Scientist: The target is a bacterial DUF4279 domain-containing protein: MEQVTDEYVLAAYADGSDLHDVAPALREAFGHFLASGWSAGTHAVLVDSQFPPDPSFPDYLPQWDLGLSLGLDQAISSPERLGEVDSLVSFLRDLSRRTGREFVLFMCFRSHPELQEHLCFVGDNEIDLGWLRDAILRLAARARGA

The starting minibinder is: RPRFRAASGSPDPAARRAAVAVQLAIFRAFLRRYFPPSTPEGRARRAELADIKQRFEAASRRALDLLLAESDDDEEIERLLDEMADLLNELDDL

Folding the sequences together gives this model.
């Protein structure tokens, strides 16, 4: 059995922790996105992890990781191969409009989610899709060649 | 009496990427600070947060571009790490 859990991923999480009134809508929307398929990689999952309050940050809401973890095909070699990134961004912008929440895009090894490579926030802001695809490509290539 | 400082500088590229990741993790934790959108005061705090988020994202993007290009512009990378730390202090003061 190979180490599937040490996969490099594109992650899209809801920003912040005040998600109680929108979490059902977020889960449903993320579930529909996953059912349509993610062909830029192999393993795509919903992340939904609520954590206890952090004693180091008593005045903050508890951490809630709610979003997508999308495996990337190690053979990706060009920005054009990442056309599904545009669909992901469009999906997140629509979801942001419906829920009033923003999302964060980042990359990490699945086994080291604390070592995030931040890409961008997704909400009502403009996003340079050309830059985004190129950054994803370069980070994925770096993870391959380590 | 700033609470956040750039990590002790290191020319090691892995240490620099780790420093960026730590600052991002702290930044993500600050986004869990609750500013109620239903009050004028909460909306003002969220607007200040939004400005800081844009500046932090711009700095982190420039740092990422330099690190991925294997740039030897160590002074600029360190300046960006310092800028990100300064932004964390602005967040802490909200």
């Amino acid at each position: 059995m190979e180490q599937v859990t040490d996969e490099y991923v594109l992650a899209a999480y809801a920003d912040g922790s005040d998600l109680h009134d929108v979490a059902p809508a977020l889960r449903e929307a993320f579930g529909h996105f996953l059912a349509s398929g993610w062909s830029a990689g192999t393993h795509a999952v919903l992340v939904d992890s609520q954590f206890p309050p952090d004693p180091s940050f008593p005045d903050y809401l508890p951490q809630w990781d709610l979003g997508l973890s999308l495996g990337l095909d190690q053979a990706i070699s060009s920005p054009e191969r990442l056309g599904e990134v545009d669909s992901l961004v469009s999906f997140l912008r629509d979801l942001s409009r419906r829920t009033g929440r923003e999302f964060v895009l980042f990359m990490c090894f699945r086994s080291h989610p604390e070592l995030q490579e931040h890409l961008c926030f997704v909400g009502d802001n403009e996003i340079d899709l050309g830059w985004l695809r190129d950054a994803i490509l370069r980070l994925a290539a770096r993870a391959r060649g380590a | 009496r700033p609470r956040f400082r750039a990590a002790s500088g290191s020319p090691d590229p892995a240490a620099r990427r780790a420093a960026v990741a730590v600052q991002l993790a702290i930044f993500r934790a600050f986004l869990r600070r609750y500013f109620p959108p239903s009050t004028p005061e909460g909306r003002a705090r969220r607007a200040e947060l939004a400005d800081i988020k844009q500046r932090f994202e711009a700095a982190s993007r420039r740092a990422l571009d330099l690190l991925l290009a294997e740039s030897d512009d160590d002074e600029e990378i360190e300046r960006l790490l310092d800028e990100m730390a300064d932004l964390l202090n602005e967040l802490d003061d909200l």

Colleague: Every structure and effect on binding here is a computational prediction, not a measurement.

Scientist: Does the binder variant Tyr34→Gln/Lys53→Val/Leu67→Ala/Leu68→Arg raise affinity, reduce it or leave it unchanged?

Colleague: It greatly reduces predicted affinity. Binder Lys53, in helix 2, forms salt bridges with target Asp15 and Glu102 and lies against Phe121; valine loses all that. The binder sits differently, with position 68 leaving target Arg138 and Leu139 for Phe109, Leu115 and Glu117. The lost charge pairing may matter, but no edit is isolated. The starting design remains the current lead.

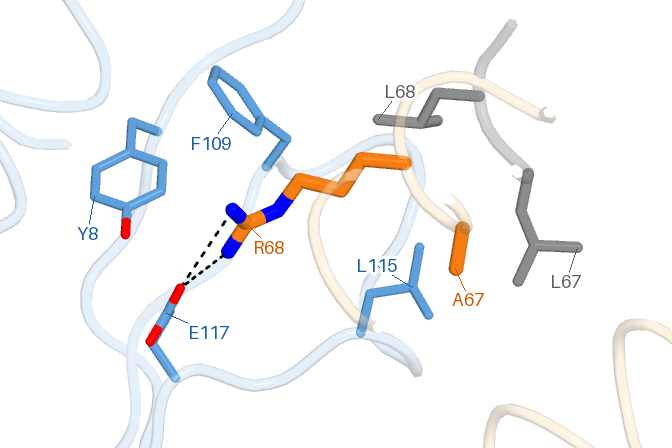
Leu68→Arg/Leu67→Ala near target Phe109, Leu115 and Glu117, with the old binder overlaid on the new pose, old side chains gray, new ones orange and target residues blue. In every panel, a dashed line is a polar contact in that particular model; the text counts only contacts that most of the models share.

Scientist: Does Arg28→Tyr/Phe30→Tyr/Gly42→Ala/Leu68→Ile make a weaker binder?

Colleague: Yes, it is predicted to be much weaker. In binder helix 1, Tyr28 gains contacts with target Val104, His118 and Phe121, but position 30 loses target Tyr60. Binder Ile68 keeps leucine's packing without its backbone hydrogen bond to target Arg138. The gains apparently cannot offset the losses.

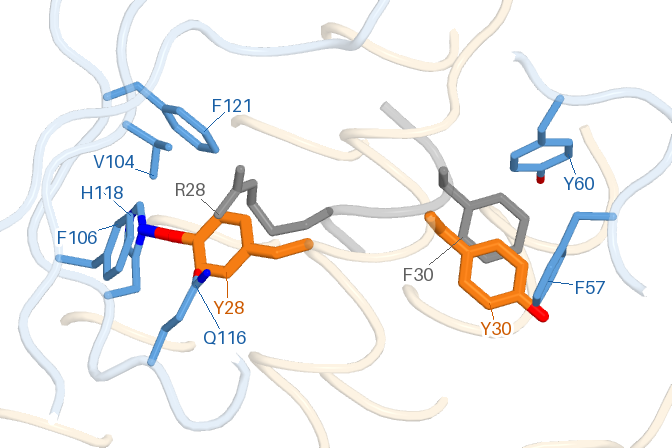
Arg28→Tyr/Phe30→Tyr with target Tyr60, Val104, His118 and Phe121.

Scientist: Should we expect Arg28→Tyr/Lys53→Glu/Glu57→Asp/Leu64→Val to improve binding?

Colleague: No, expect a steep decline. The pose changes, bringing binder positions 28, 53 and 57 to target Asn125. Position 53's reversed charge plausibly repels its former acidic partners, while the shorter Asp57 loses hydrogen bonds to target His118 and Phe121.

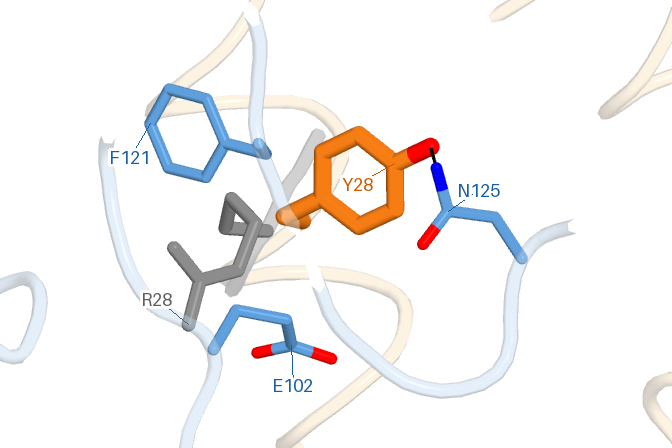
Arg28→Tyr with target Glu102, Phe121 and Asn125, the old binder overlaid on the new pose.

Scientist: Is Arg17→Met/Arg32→Gln/Arg46→Lys/Arg61→Leu likely to harm binding?

Colleague: Yes, the predicted harm is large. In the current lead, loop residue Arg32 touches target Ser17 and Gln63, and binder Arg61 rests against target Trp131. The variant cannot be placed reliably, so its contacts offer no explanation.

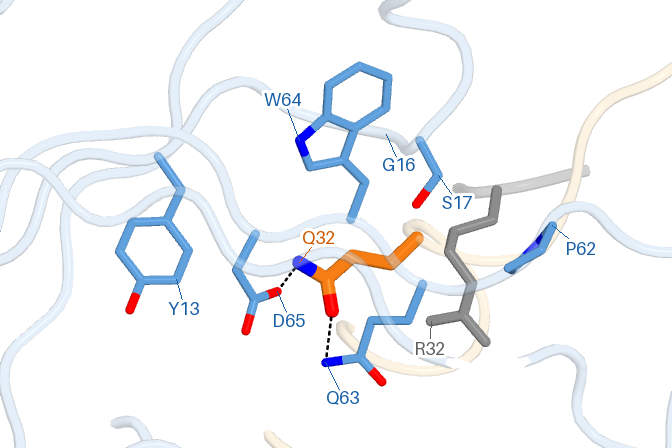
Arg32→Gln with target Ser17 and Gln63.

Scientist: Is it true that Phe27→Met/Phe30→Tyr/Arg61→Asn/Leu64→Arg binds more poorly than the current lead?

Colleague: Yes, far more poorly, as modelled. Binder position 27 loses target Phe121, although binder Tyr30 adds a hydrogen bond to target Tyr60. Binder Arg64 puts a charge against target Trp131 and Leu139, a hydrophobic patch that probably suits leucine better.

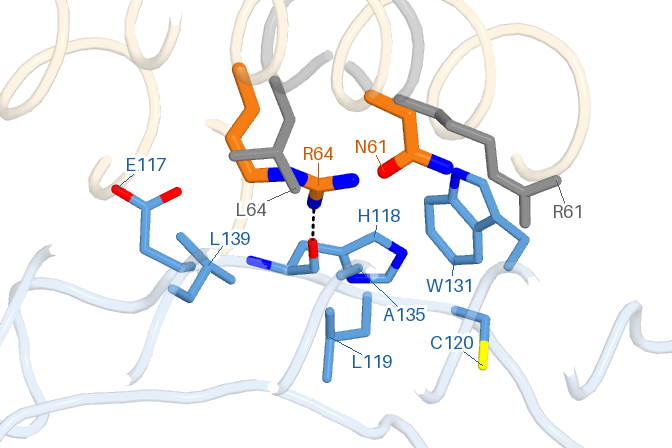
Leu64→Arg/Arg61→Asn with target His118, Trp131 and Leu139.

Scientist: Should Leu24→Lys/Lys53→Asn/Glu57→Ser/Leu68→Tyr bind worse than the current lead?

Colleague: Yes, the prediction is far worse. Every replaced residue touches the target, including binder Leu24 against target His118. Changing so many together may undo the interface, but the new arrangement is too uncertain to tell.

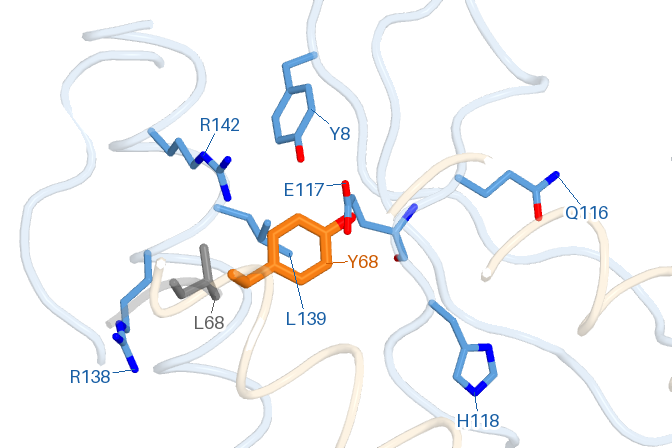
Leu68→Tyr near target Arg138 and Leu139, overlaid on the earlier pose.

Scientist: How would you classify the effect of Pro2→Arg/Leu24→Asn/Phe30→Val/Arg43→Lys?

Colleague: It enhances predicted affinity and becomes the current lead. Binder Asn24 still touches target His118, and its amide adds a hydrogen bond to the Gln116 backbone, which leucine's side chain cannot make. Binder Val30 retains target Tyr60, while positions 2 and 43 make no lasting contact. The new bond is a plausible contributor, though not isolated.

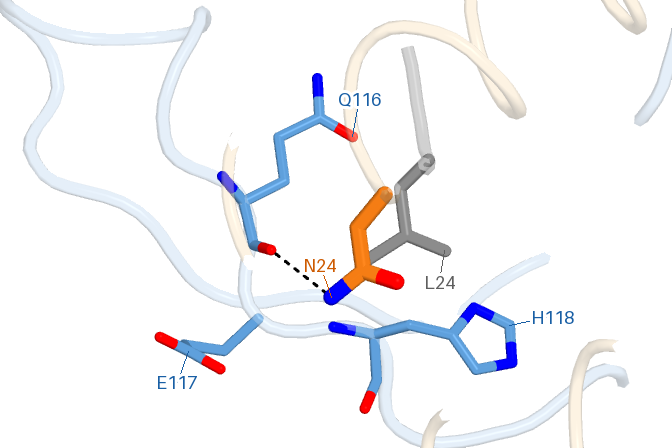
Leu24→Asn with target Gln116, Glu117 and His118.

Scientist: Does Phe27→Leu weaken binding?

Colleague: No, predicted binding is stronger, and the edit carries forward. Both side chains rest against target Phe121. With leucine, binder Arg17 gains a salt bridge to target Glu117, and binder Glu57 and Arg61 hydrogen-bond to target His118 and the Leu119 backbone, respectively. Perhaps the smaller side chain lets both helices settle better.

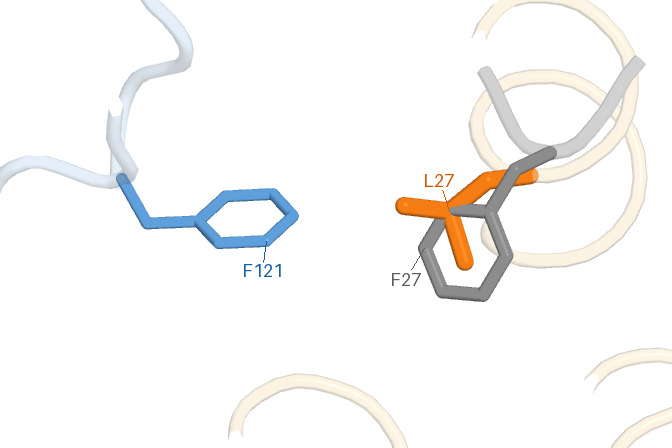
Phe27→Leu with target Phe121.

Scientist: If we introduce Ala18→Lys, should the binder improve?

Colleague: No, expect a large decline. Lysine, in helix 1, reaches target Leu115, which alanine only grazes. However, binder Arg28 loses its salt bridge to target Asp65 and its contact with Phe106, and binder Glu57 loses its bond to target His118. The added bulk may disturb the fit.

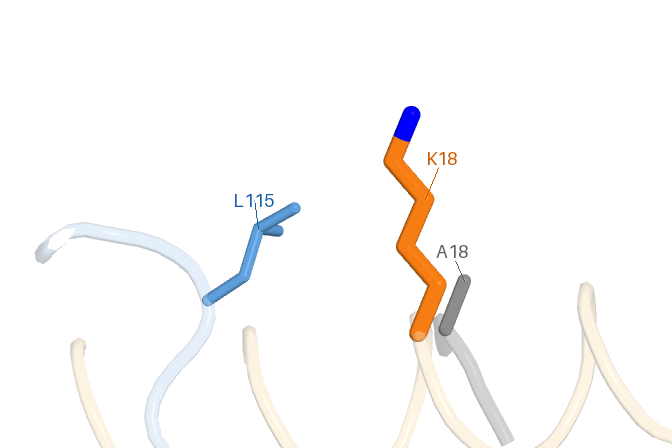
Ala18→Lys with target Leu115.

Scientist: Is Val30→Ile likely to be harmful?

Colleague: Yes, it is predicted to weaken binding. Valine touches target Phe57 and Tyr60; isoleucine keeps only Tyr60. Binder Ala21 and Asn24 also lose contacts with target Gln116, suggesting that one extra carbon nudges helix 1.

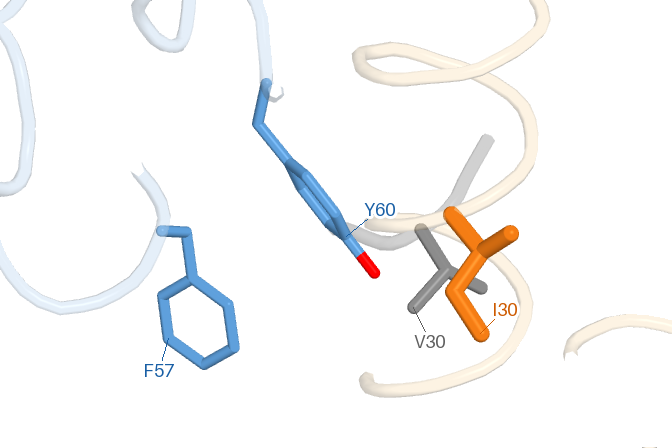
Val30→Ile with target Phe57 and Tyr60.

Scientist: Would you say Arg28→Tyr/Lys53→Asp/Glu57→Asn/Leu68→Asp binds more poorly?

Colleague: Yes, computed binding is much poorer. No dependable pose emerges, but the edits remove the positive charges paired with target Asp65, Asp15 and Glu102, which is probably costly.

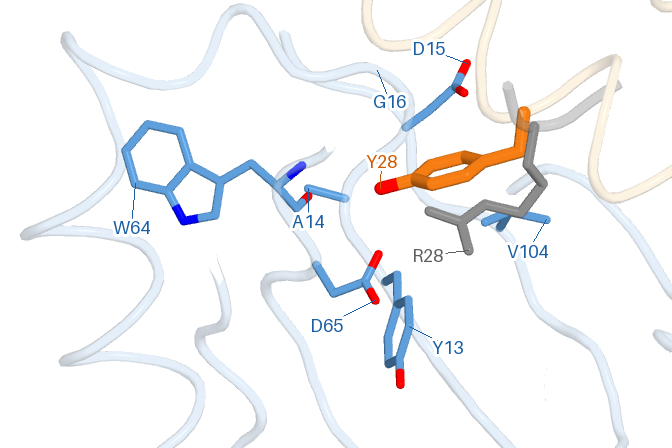
Arg28→Tyr near target Tyr13, Asp65 and Val104, overlaid on the earlier pose.

Scientist: In deciding what to keep, should we expect Asn24→Leu/Lys53→Asp/Glu57→Asp/Leu68→Glu to bind worse?

Colleague: Yes, expect far worse. Its placement is unresolved. Chemically, it removes the amide bonded to target Gln116 and puts acids where the current lead meets target Asp15, Glu102 and hydrophobic Leu139, all plausible penalties.

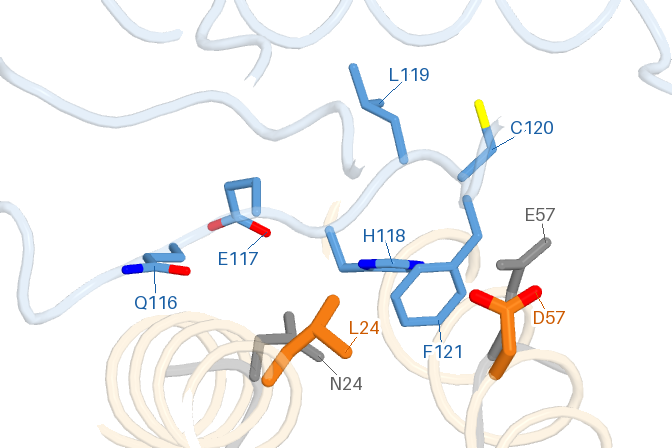
Glu57→Asp/Asn24→Leu near target Gln116, His118 and Phe121, overlaid on the earlier pose.

Scientist: Is Arg33→Pro affinity-enhancing, affinity-reducing or neutral?

Colleague: Strongly affinity-reducing, by prediction. This loop position touches target Tyr60 either way, yet binder Ala21 and Asn24 lose their hydrogen bonds to target Gln116. Proline's restricted backbone may shift the preceding helix.

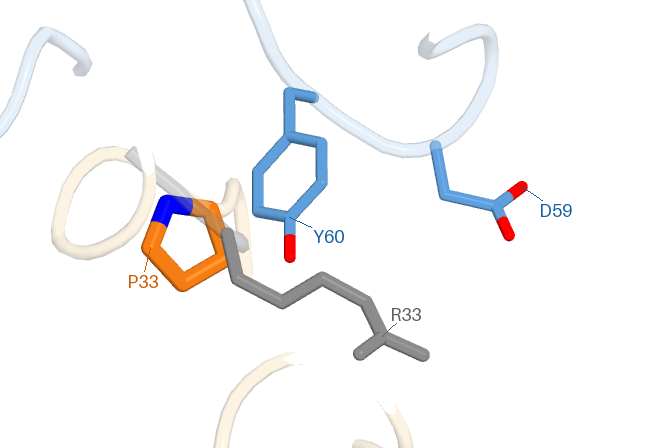
Arg33→Pro with target Asp59 and Tyr60.

Scientist: Does Ile26→Thr/Ala44→Arg/Leu49→Ile/Ala50→Ser give a weaker binder?

Colleague: No, it is modelled as stronger and becomes the current lead. None of these positions holds a stable target contact before or after, although Thr26 brushes target Phe57. Binder Phe35 gains contacts with target Asp18 and Arg101, so the benefit may be indirect. The contacts do not reveal which edit matters.

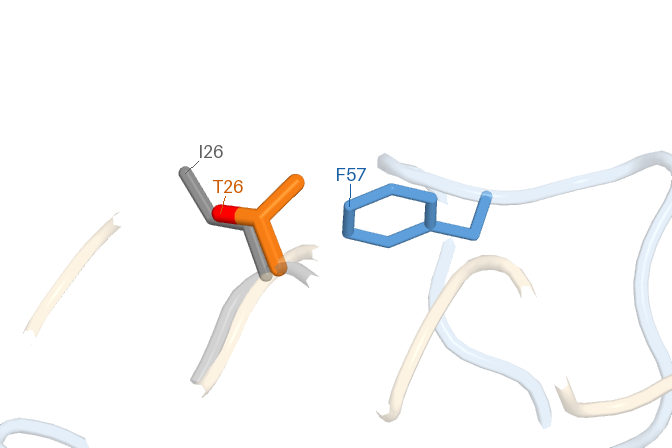
Ile26→Thr with target Phe57.

Scientist: Should Arg17→Tyr/Arg28→Tyr/Phe35→Ile/Asp92→Ile bring an improvement?

Colleague: No, a large decline is expected. The tyrosines cannot keep the arginines' salt bridges to target Glu117 and Asp65. Binder position 35 loses target Arg101, and position 92, in helix 3, loses its hydrogen bond to target Tyr60. The binder shifts, and the new packing seems a poor substitute.

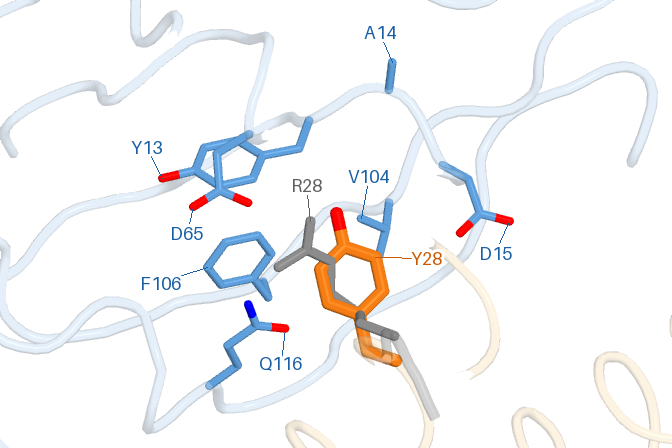
Arg28→Tyr with target Asp65, Val104, Phe106 and Gln116.

Scientist: Is Gln54→Glu likely to hurt binding?

Colleague: Yes, predicted binding weakens. This helix 2 glutamine only skims target Phe121 and Asn125, and glutamate makes no lasting contact. Binder Arg32 also loses its packing against target Leu61. An acid beside binder Lys53 might disturb its charge pairing, but the contacts do not establish that.

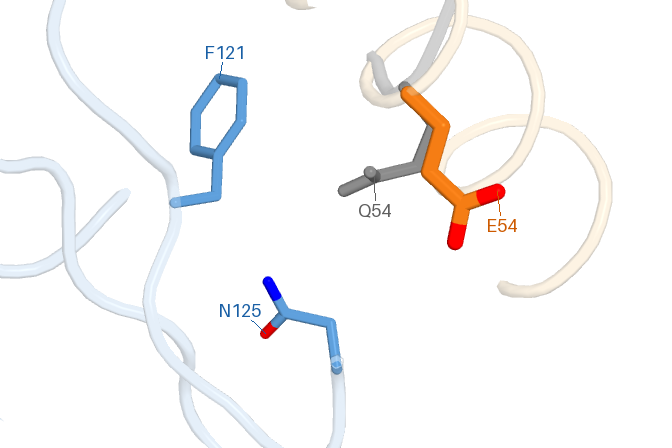
Gln54→Glu with target Phe121 and Asn125.

Scientist: Which design is best overall?

Colleague: The one carrying Pro2→Arg/Leu24→Asn/Ile26→Thr/Phe27→Leu/Phe30→Val/Arg43→Lys/Ala44→Arg/Leu49→Ile/Ala50→Ser. Its interface is confidently modelled, and its predicted binding is far better than the starting design's. Its sequence is: RRRFRAASGSPDPAARRAAVAVQNATLRAVLRRYFPPSTPEGKRRRAEISDIKQRFEAASRRALDLLLAESDDDEEIERLLDEMADLLNELDDL

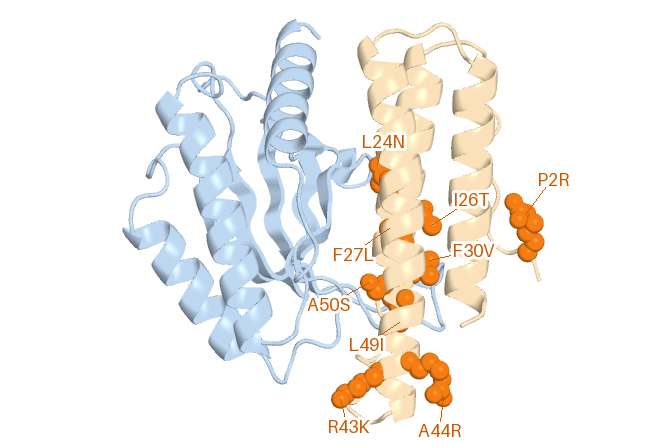
The final complex, with the target pale blue, the binder pale orange and side chains that differ from the start as orange spheres.

Scientist: What does this target want from a binder?

Colleague: Along binder helix 1, the predictions favor modest side chains: alanine over lysine at 18, leucine over phenylalanine at 27, and valine over isoleucine at 30, each supported by a single edit. The favored design also pairs binder Asn24 with the target's Gln116 backbone, and binder Arg17 and Arg28 with target Glu117 and Asp65.

On helix 2, they favor positive Lys53 facing target Asp15 and Glu102, a glutamate at 57 hydrogen-bonding to target His118 and the Phe121 backbone, and leucines at 64 and 68 against the target's Trp131 and Leu139 patch. Binder Arg32, Phe35 and Asp92 add contacts with target loops. Support for these positions comes from contacts and combined edits, so their individual importance is less certain.

The predictions disfavor proline at 33, glutamate at 54, and combinations that remove salt bridges or put charges in place of those two leucines, even when new contacts appear elsewhere.